Designing a minibinder for a DUF982 protein

The target is a DUF982 domain-containing protein from Hyphomicrobiales, and the sequence shown may be just one domain of it.

Target sequence: MSDWHFATPVRLTFGPSQQRMITNAWEAVEVLLRDWPGRRDHRYKLALVACQDALEGFRSGRIARKALVRAARMAGFGVSSR

Starting binder, 69 residues: DDEEDEERRREMMRMFIRLLMMLIEEVEELIEQMEGGGGEEAEELRDMINFLFRLIPRNIEFLAELAAQ

The predicted pose of the binder on its target:
């Protein structure tokens, strides 16, 4: 049973032709570490830790998702669930 | 059953090995940026390097726990 999956996907919009659909904490970690085009501030760090916590089973995917959304909004990215 | 649990454990280990590799690669990239950057940007890069570096031992410890199962 995968606890790190998001019940609802997150679509991050980084620019006019840059979007990422993220459906779980693993995909979130990939974008945070490899393809994050914004500032990596306190909320970025919280999101990365929350997603790693979820992969380890210490935190729910729901909480990891929320942390990712907050980091993306702080960075000024578009966030939607479709 | 035991065989499904062992395969799940191995897949978890592969995933965290990949995570460890990504952490190391990002630290390497940040160090390169720091060498080419100036004062304020270098301070932010150092802070991020320190943060990521603290995650590496945690990842290694989790892998060790999975291997001991």
């Amino acid at each position: 049973m995968s606890d790190w999956h998001f019940a609802t996907p997150v679509r991050l919009t980084f620019g006019p032709s840059q979007q990422r659909m993220i459906t779980n904490a693993w995909e979130a970690v990939e974008v945070l570490l490899r393809d994050w085009p914004g500032r990596r501030d306190h909320r970025y760090k919280l999101a990365l830790v929350a997603c790693q916590d979820a992969l380890e089973g210490f935190r729910s995917g729901r909480i990891a998702r929320k942390a990712l959304v907050r980091a993306a909004r702080m960075a000024g990215f578009g966030v939607s669930s479709r | 059953d035991d065989e499904e649990d062992e395969e799940r454990r191995r897949e978890m280990m592969r995933m965290f090995i990949r995570l460890l590799m990504m952490l190391i690669e990002e630290v390497e990239e940040l160090i390169e940026q720091m060498e080419g950057g100036g004062g304020e940007e270098a301070e932010e890069l150092r802070d991020m390097i320190n943060f990521l570096f603290r995650l590496i031992p945690r990842n290694i410890e989790f892998l060790a726990e999975l291997a001991a199962q």

The site is mostly helical. It combines the target's nonpolar W26, V29, L33, L48, V49 and L55 with polar Y44 and Q52, basic R34, R40 and K45, and acidic E30, D53 and E56. Two binder helices lie against it.

All structures and binding effects here come from prediction, not measurement. Each candidate is made from and compared with the reference, the best design up to that point. Edits always refer to binder residues.

1. Would you expect G39N with N59A to help this binder engage the target? Prediction: no, it should hinder engagement severely. No reliable bound pose emerges. In the reference, binder G39 sits in a loop without steady target contact, and N59 on the second helix only grazes target Q52. Lost contacts explain little, though the loop may need the backbone freedom of glycine.

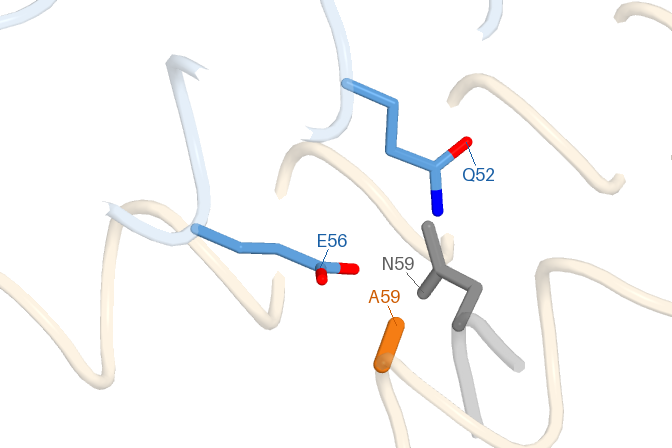
N59A overlaid on the reference pose near target Q52 and E56, with the old side chain gray, the new one orange and target residues blue. Here and below, any dashes link polar atoms that lie close in one sampled model; the text follows the consensus of the predictions, so the two can differ.

2. Tighter or looser binding after M22L, E26Q, L52Y and F62K? Prediction: tighter. On the first helix, L22 keeps methionine's packing against target L33 and R34 but leaves target W26. Binder Q26 trades a salt bridge with target R40 for hydrogen bonds to R40 and the L33 backbone. On the second helix, leucine 52 hardly reached the target, whereas Y52 packs against target L33, Y44 and L48 and hydrogen-bonds to R40 and Y44. Binder K62 only brushes target E56, where phenylalanine packed, and binder N59 gains a hydrogen bond to target Q52. Better filling around target L33 plausibly helps, but no edit is isolated. All four enter the reference.

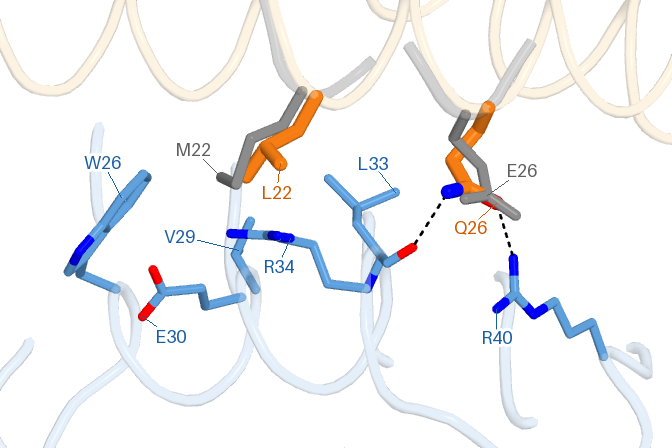
M22L and E26Q beside target W26, L33, R34 and R40.

3. True or false: compared with the reference, F16Y with F51L changes binding very little. Prediction: false; binding deteriorates. Binder F16, on the first helix, packed against target L55 and E56, while tyrosine instead hydrogen-bonds to the L55 backbone. Binder F51, on the second, covered target K45, L48 and V49, while leucine reaches only K45. Both edits give up packing, and their shares of the loss are unclear.

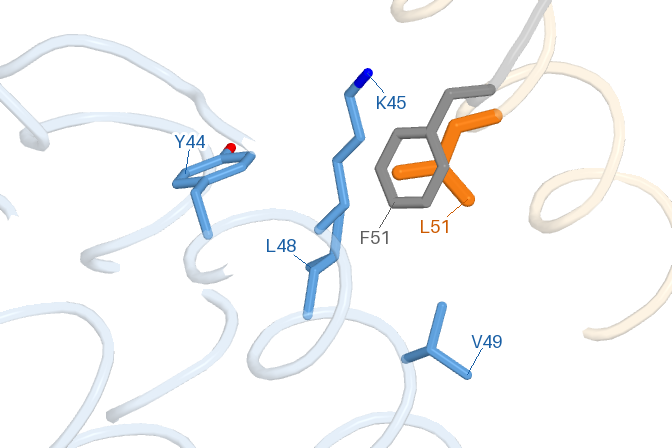
F51L facing target K45, L48 and V49.

4. What verdict would you give L19K with N59Q for binding the target? Prediction: very unfavourable; binding drops sharply. On the first helix, K19 retains leucine's contacts with target W26 and V29 and adds a hydrogen bond to target Q52. Binder Q59 loses asparagine's bond to that same residue. Placing a charge against nonpolar groups may cost more than the new bond repays.

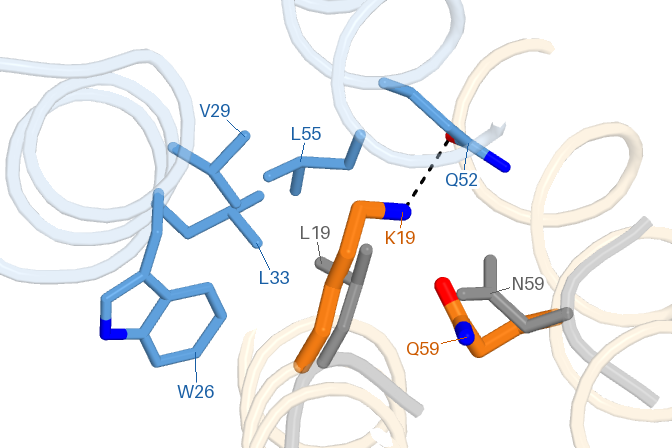
L19K and N59Q near target W26, V29 and Q52.

5. Should Y52Q with R58E help the binder engage the target? Prediction: no, engagement should suffer greatly. The complex cannot be modelled with confidence. The edits remove the ring that lay against target L33, Y44 and L48 and the second-helix arginine that formed salt bridges with target D53 and E56. Those two acids would probably repel a glutamate.

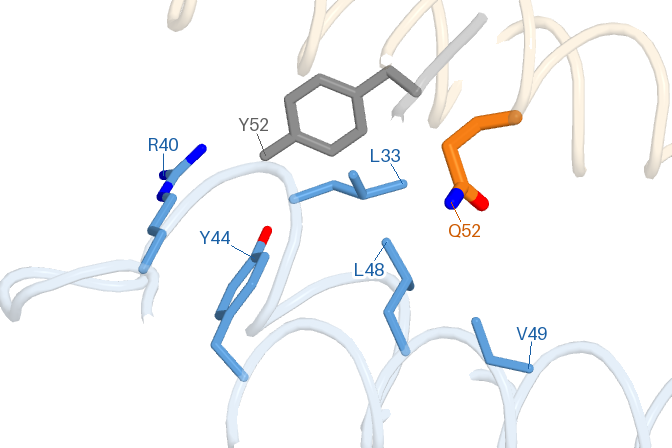
Y52Q superimposed on the reference pose among target L33, R40, Y44 and L48.

6. Is binding tighter or looser after R18E and Y52L? Prediction: looser. On the first helix, E18 still packs against target W26, but it swaps arginine's like-charge neighbour, target R34, for one of its own, target E30. Binder L52 scarcely meets target L33 and L48 and has no hydroxyl to bond with target R40 and Y44. This suggests the tyrosine matters, although R18E may contribute.

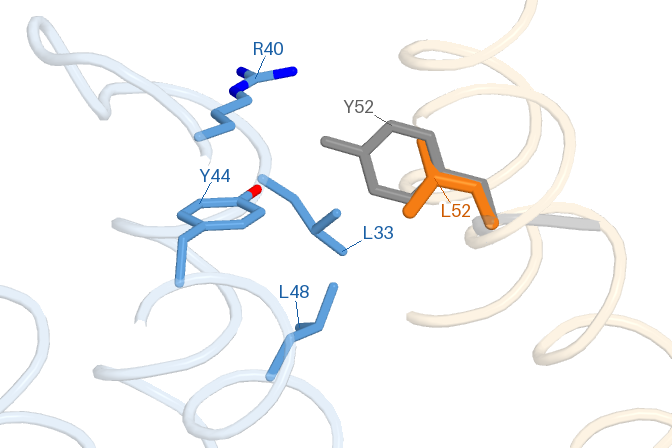
Y52L near target L33, R40, Y44 and L48.

7. True or false: L19P with R58M makes little difference to binding. Prediction: false; binding deteriorates badly. No dependable pose is found. Proline lacks a backbone NH and probably disturbs the first helix where it meets target W26 and V29. Methionine cannot replace arginine's salt bridges to target D53 and E56.

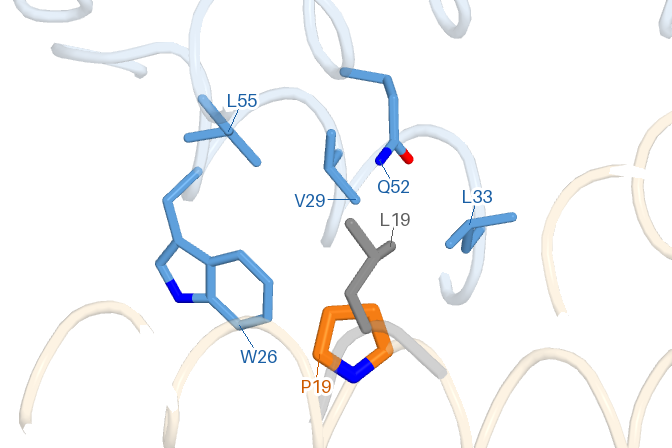
L19P placed on the reference pose beside target W26, V29 and Q52.

8. How would you judge R8Y with L19N for binding? Prediction: neutral; binding is about flat. Binder position 8, early in the first helix, goes from grazing target M1 to grazing target W4. Binder N19 only skims the target W26 and V29 that leucine packed against, while binder M12 and L22 gain contacts with target W4 and E30, respectively. Position 19 apparently can accept a small neutral polar residue, at least in this pairing. The reference stays.

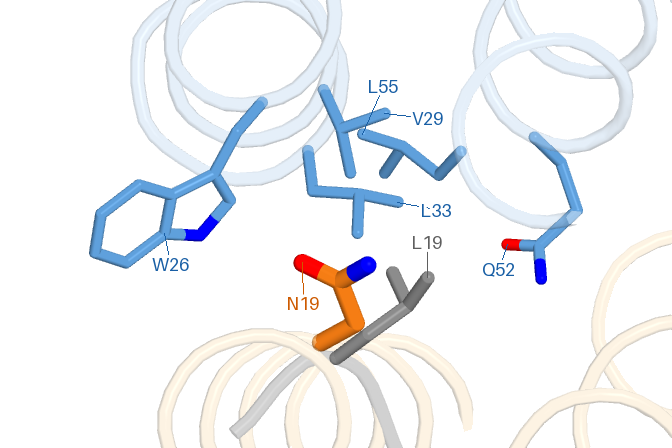
L19N amid target W26, V29, L33, Q52 and L55.

9. Would you expect R18E, L22I, M48F and Y52L to aid engagement? Prediction: no, they should hinder it greatly. The model settles on no trustworthy pose. Candidate 6 already fell back with R18E and Y52L. Here a branched isoleucine also replaces the leucine against target L33 and R34, and a rigid ring replaces the second-helix methionine against target R40, Y44 and K45. Either may fit poorly.

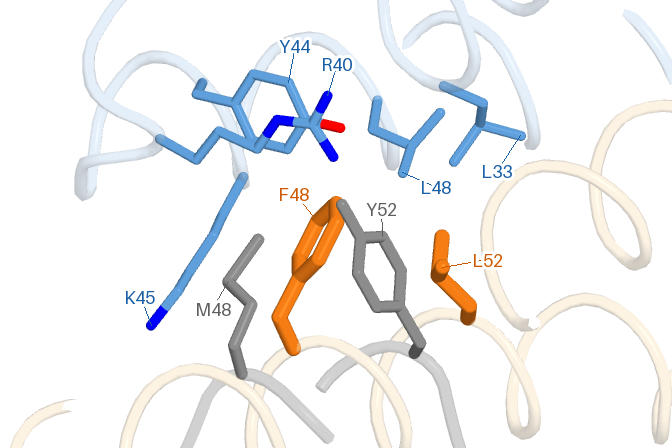
Y52L and M48F laid onto the reference pose near target L33, R40, Y44, K45 and L48.

10. Tighter or looser binding after L19F, Q26K, Y52D and R58I? Prediction: much looser. The bound arrangement is too uncertain to read. Lysine would bring a positive charge toward target R40, aspartate cannot supply tyrosine's broad packing, and isoleucine forfeits the salt bridges to target D53 and E56. Phenylalanine also adds bulk beside target W26. Any of these could contribute.

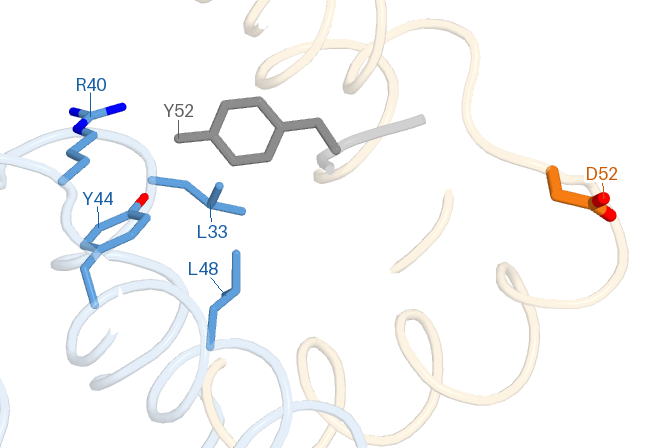
Y52D overlaid on the reference pose among target L33, R40, Y44 and L48.

11. True or false: M15R, R18N, F51W and N59D leave binding much as it is. Prediction: false; binding deteriorates steeply. On the first helix, M15 packed against target W4, W26 and L55, but arginine keeps only W26. Binder N18 lets go of target W26, and binder W51 loses target V49. Binder D59 still hydrogen-bonds to target Q52 but sets a negative charge near target E56. Thinner packing and repulsion probably add up.

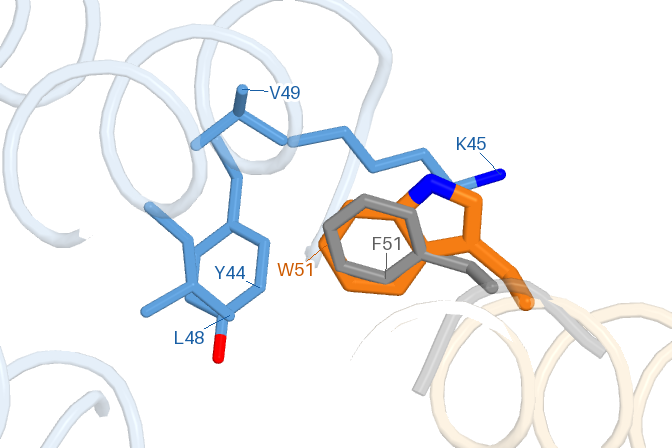
F51W facing target Y44, K45, L48 and V49.

12. What is your verdict on F16L with K62E? Prediction: strongly unfavourable; binding goes well down. Binder L16 loses the ring's packing against target L55 and hardly reaches target E56. Binder E62, late in the second helix, does pack against E56, but brings a like charge with it. This end of the site seems to suit an aromatic ring better than another acid, though the two effects are not separated.

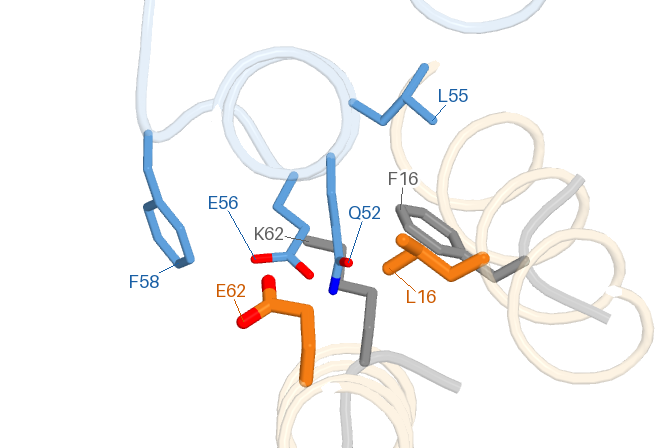
F16L and K62E near target L55, E56 and F58.

13. Would you expect F53L with N59A to help engagement? Prediction: yes, it should help. Binder position 53, on the second helix, has no steady target contact before or after. Binder A59 gives up the hydrogen bond to target Q52, but binder L19 and L55 now pack against that glutamine, and the backbone of binder L55 hydrogen-bonds to it. The smaller alanine may let the helix settle closer, or F53L may act indirectly. N59A also appeared in candidate 1, which now casts suspicion on G39N, although the reference differed. Both edits are carried forward.

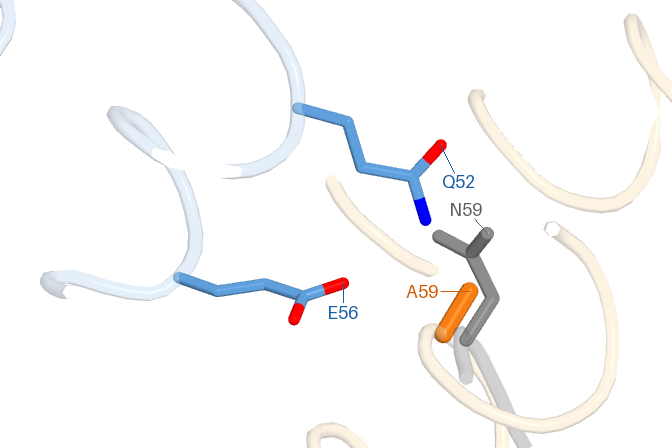
N59A beside target Q52 and E56.

14. Does binding become tighter or looser with L30A and A64R? Prediction: neither, really. Binder positions 30 and 64, on the first and second helices, make no lasting target contact with either side chain, which fits the unchanged result. Neither edit is kept.

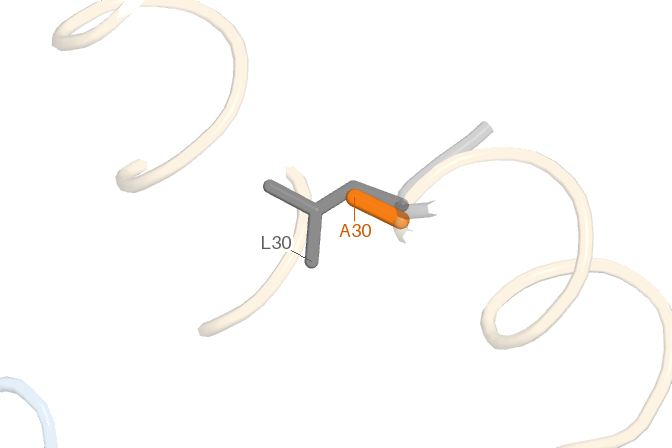
L30A, with no target residue close enough to draw.

15. True or false: L22I, M48W, Y52L and R54Q change binding very little. Prediction: false; binding deteriorates greatly. Binder I22 keeps target L33 and R34 and adds W26, while binder position 54 remains out of contact. Binder W48 loses target K45, and binder L52 merely brushes target L33, without tyrosine's hydrogen bonds. The loss probably centres on positions 48 and 52, both also changed in candidate 9.

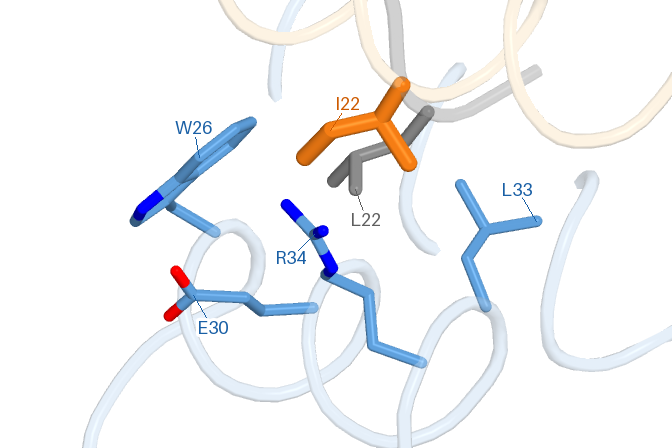
L22I near target W26, E30, L33 and R34.

16. What verdict do E25R and E40G earn for binding? Prediction: neutral; binding stays level. Binder E25 on the first helix formed a salt bridge with target R34 in the starting design, but has no steady contact in the reference. Nor does binder E40 on the second helix, or either replacement. Binder R18 gains a salt bridge to target E30 and binder L19 loses target W26, with no evident net effect. The reference stands.

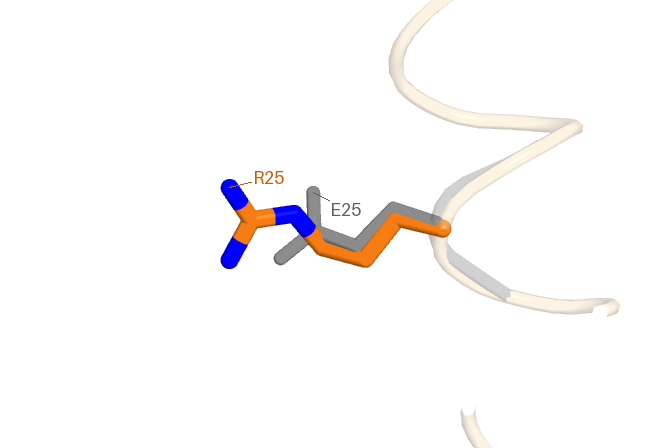
E25R, with no target residue within drawing range.

17. Should M15I with F51N help this binder engage the target? Prediction: no, engagement seems unaffected. Binder I15 preserves methionine's packing against target W4, W26 and L55. Binder N51 retains only target K45, while binder D47 forms a salt bridge to K45 and binder M12 reaches target W4. These gains may compensate, but the ring at 51 appears dispensable here, which points toward F16Y in candidate 3. The edits are not adopted.

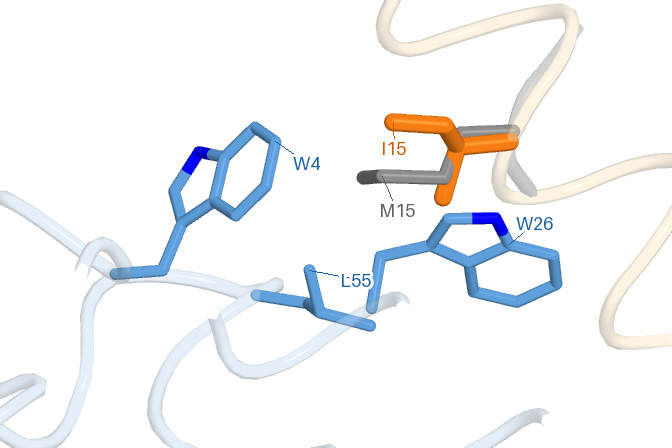
M15I against target W4, W26 and L55.

The best design overall is candidate 13, carrying M22L, E26Q, L52Y, F53L, N59A and F62K. It is predicted to bind far better than the start, and its interface is modelled with confidence.

Final sequence: DDEEDEERRREMMRMFIRLLMLLIEQVEELIEQMEGGGGEEAEELRDMINFYLRLIPRAIEKLAELAAQ

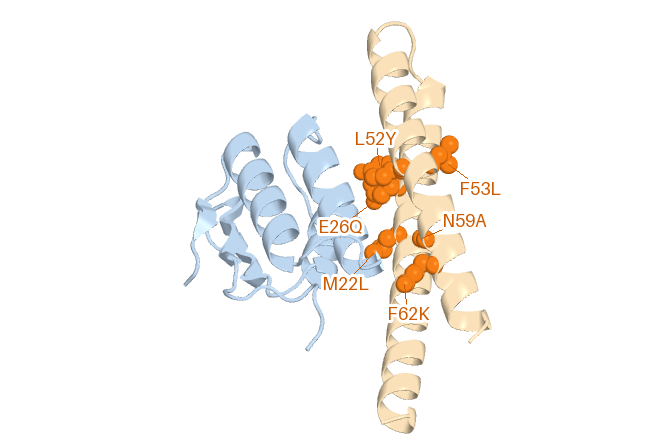
The final complex, with the target pale blue, the binder pale orange and side chains that differ from the start as orange spheres.

What does this target want from a binder? Since edits always came in groups, the preferences are inferences. Around target L33, R40, Y44 and L48, the predictions favor a tyrosine at binder position 52 that both packs and hydrogen-bonds, supported by glutamine at 26, leucine at 22 and flexible methionine at 48. Every candidate that replaces the tyrosine is predicted to bind less well. Toward target W4, W26 and L55, they favor methionine or isoleucine at binder 15, with phenylalanine at 16 against target L55 and E56. Near target D53 and E56, they favor arginine at binder 58 and a small residue at 59 that leaves room for target Q52.

Binder positions 19 and 51 pack against the target but each tolerates asparagine in one pairing, and 25, 30, 40 and 64 seem permissive. The predictions argue against acids at binder 58, 59 or 62, lysine or proline at 19, and aromatic rings at 48, and they counsel caution in replacing the loop glycine at 39.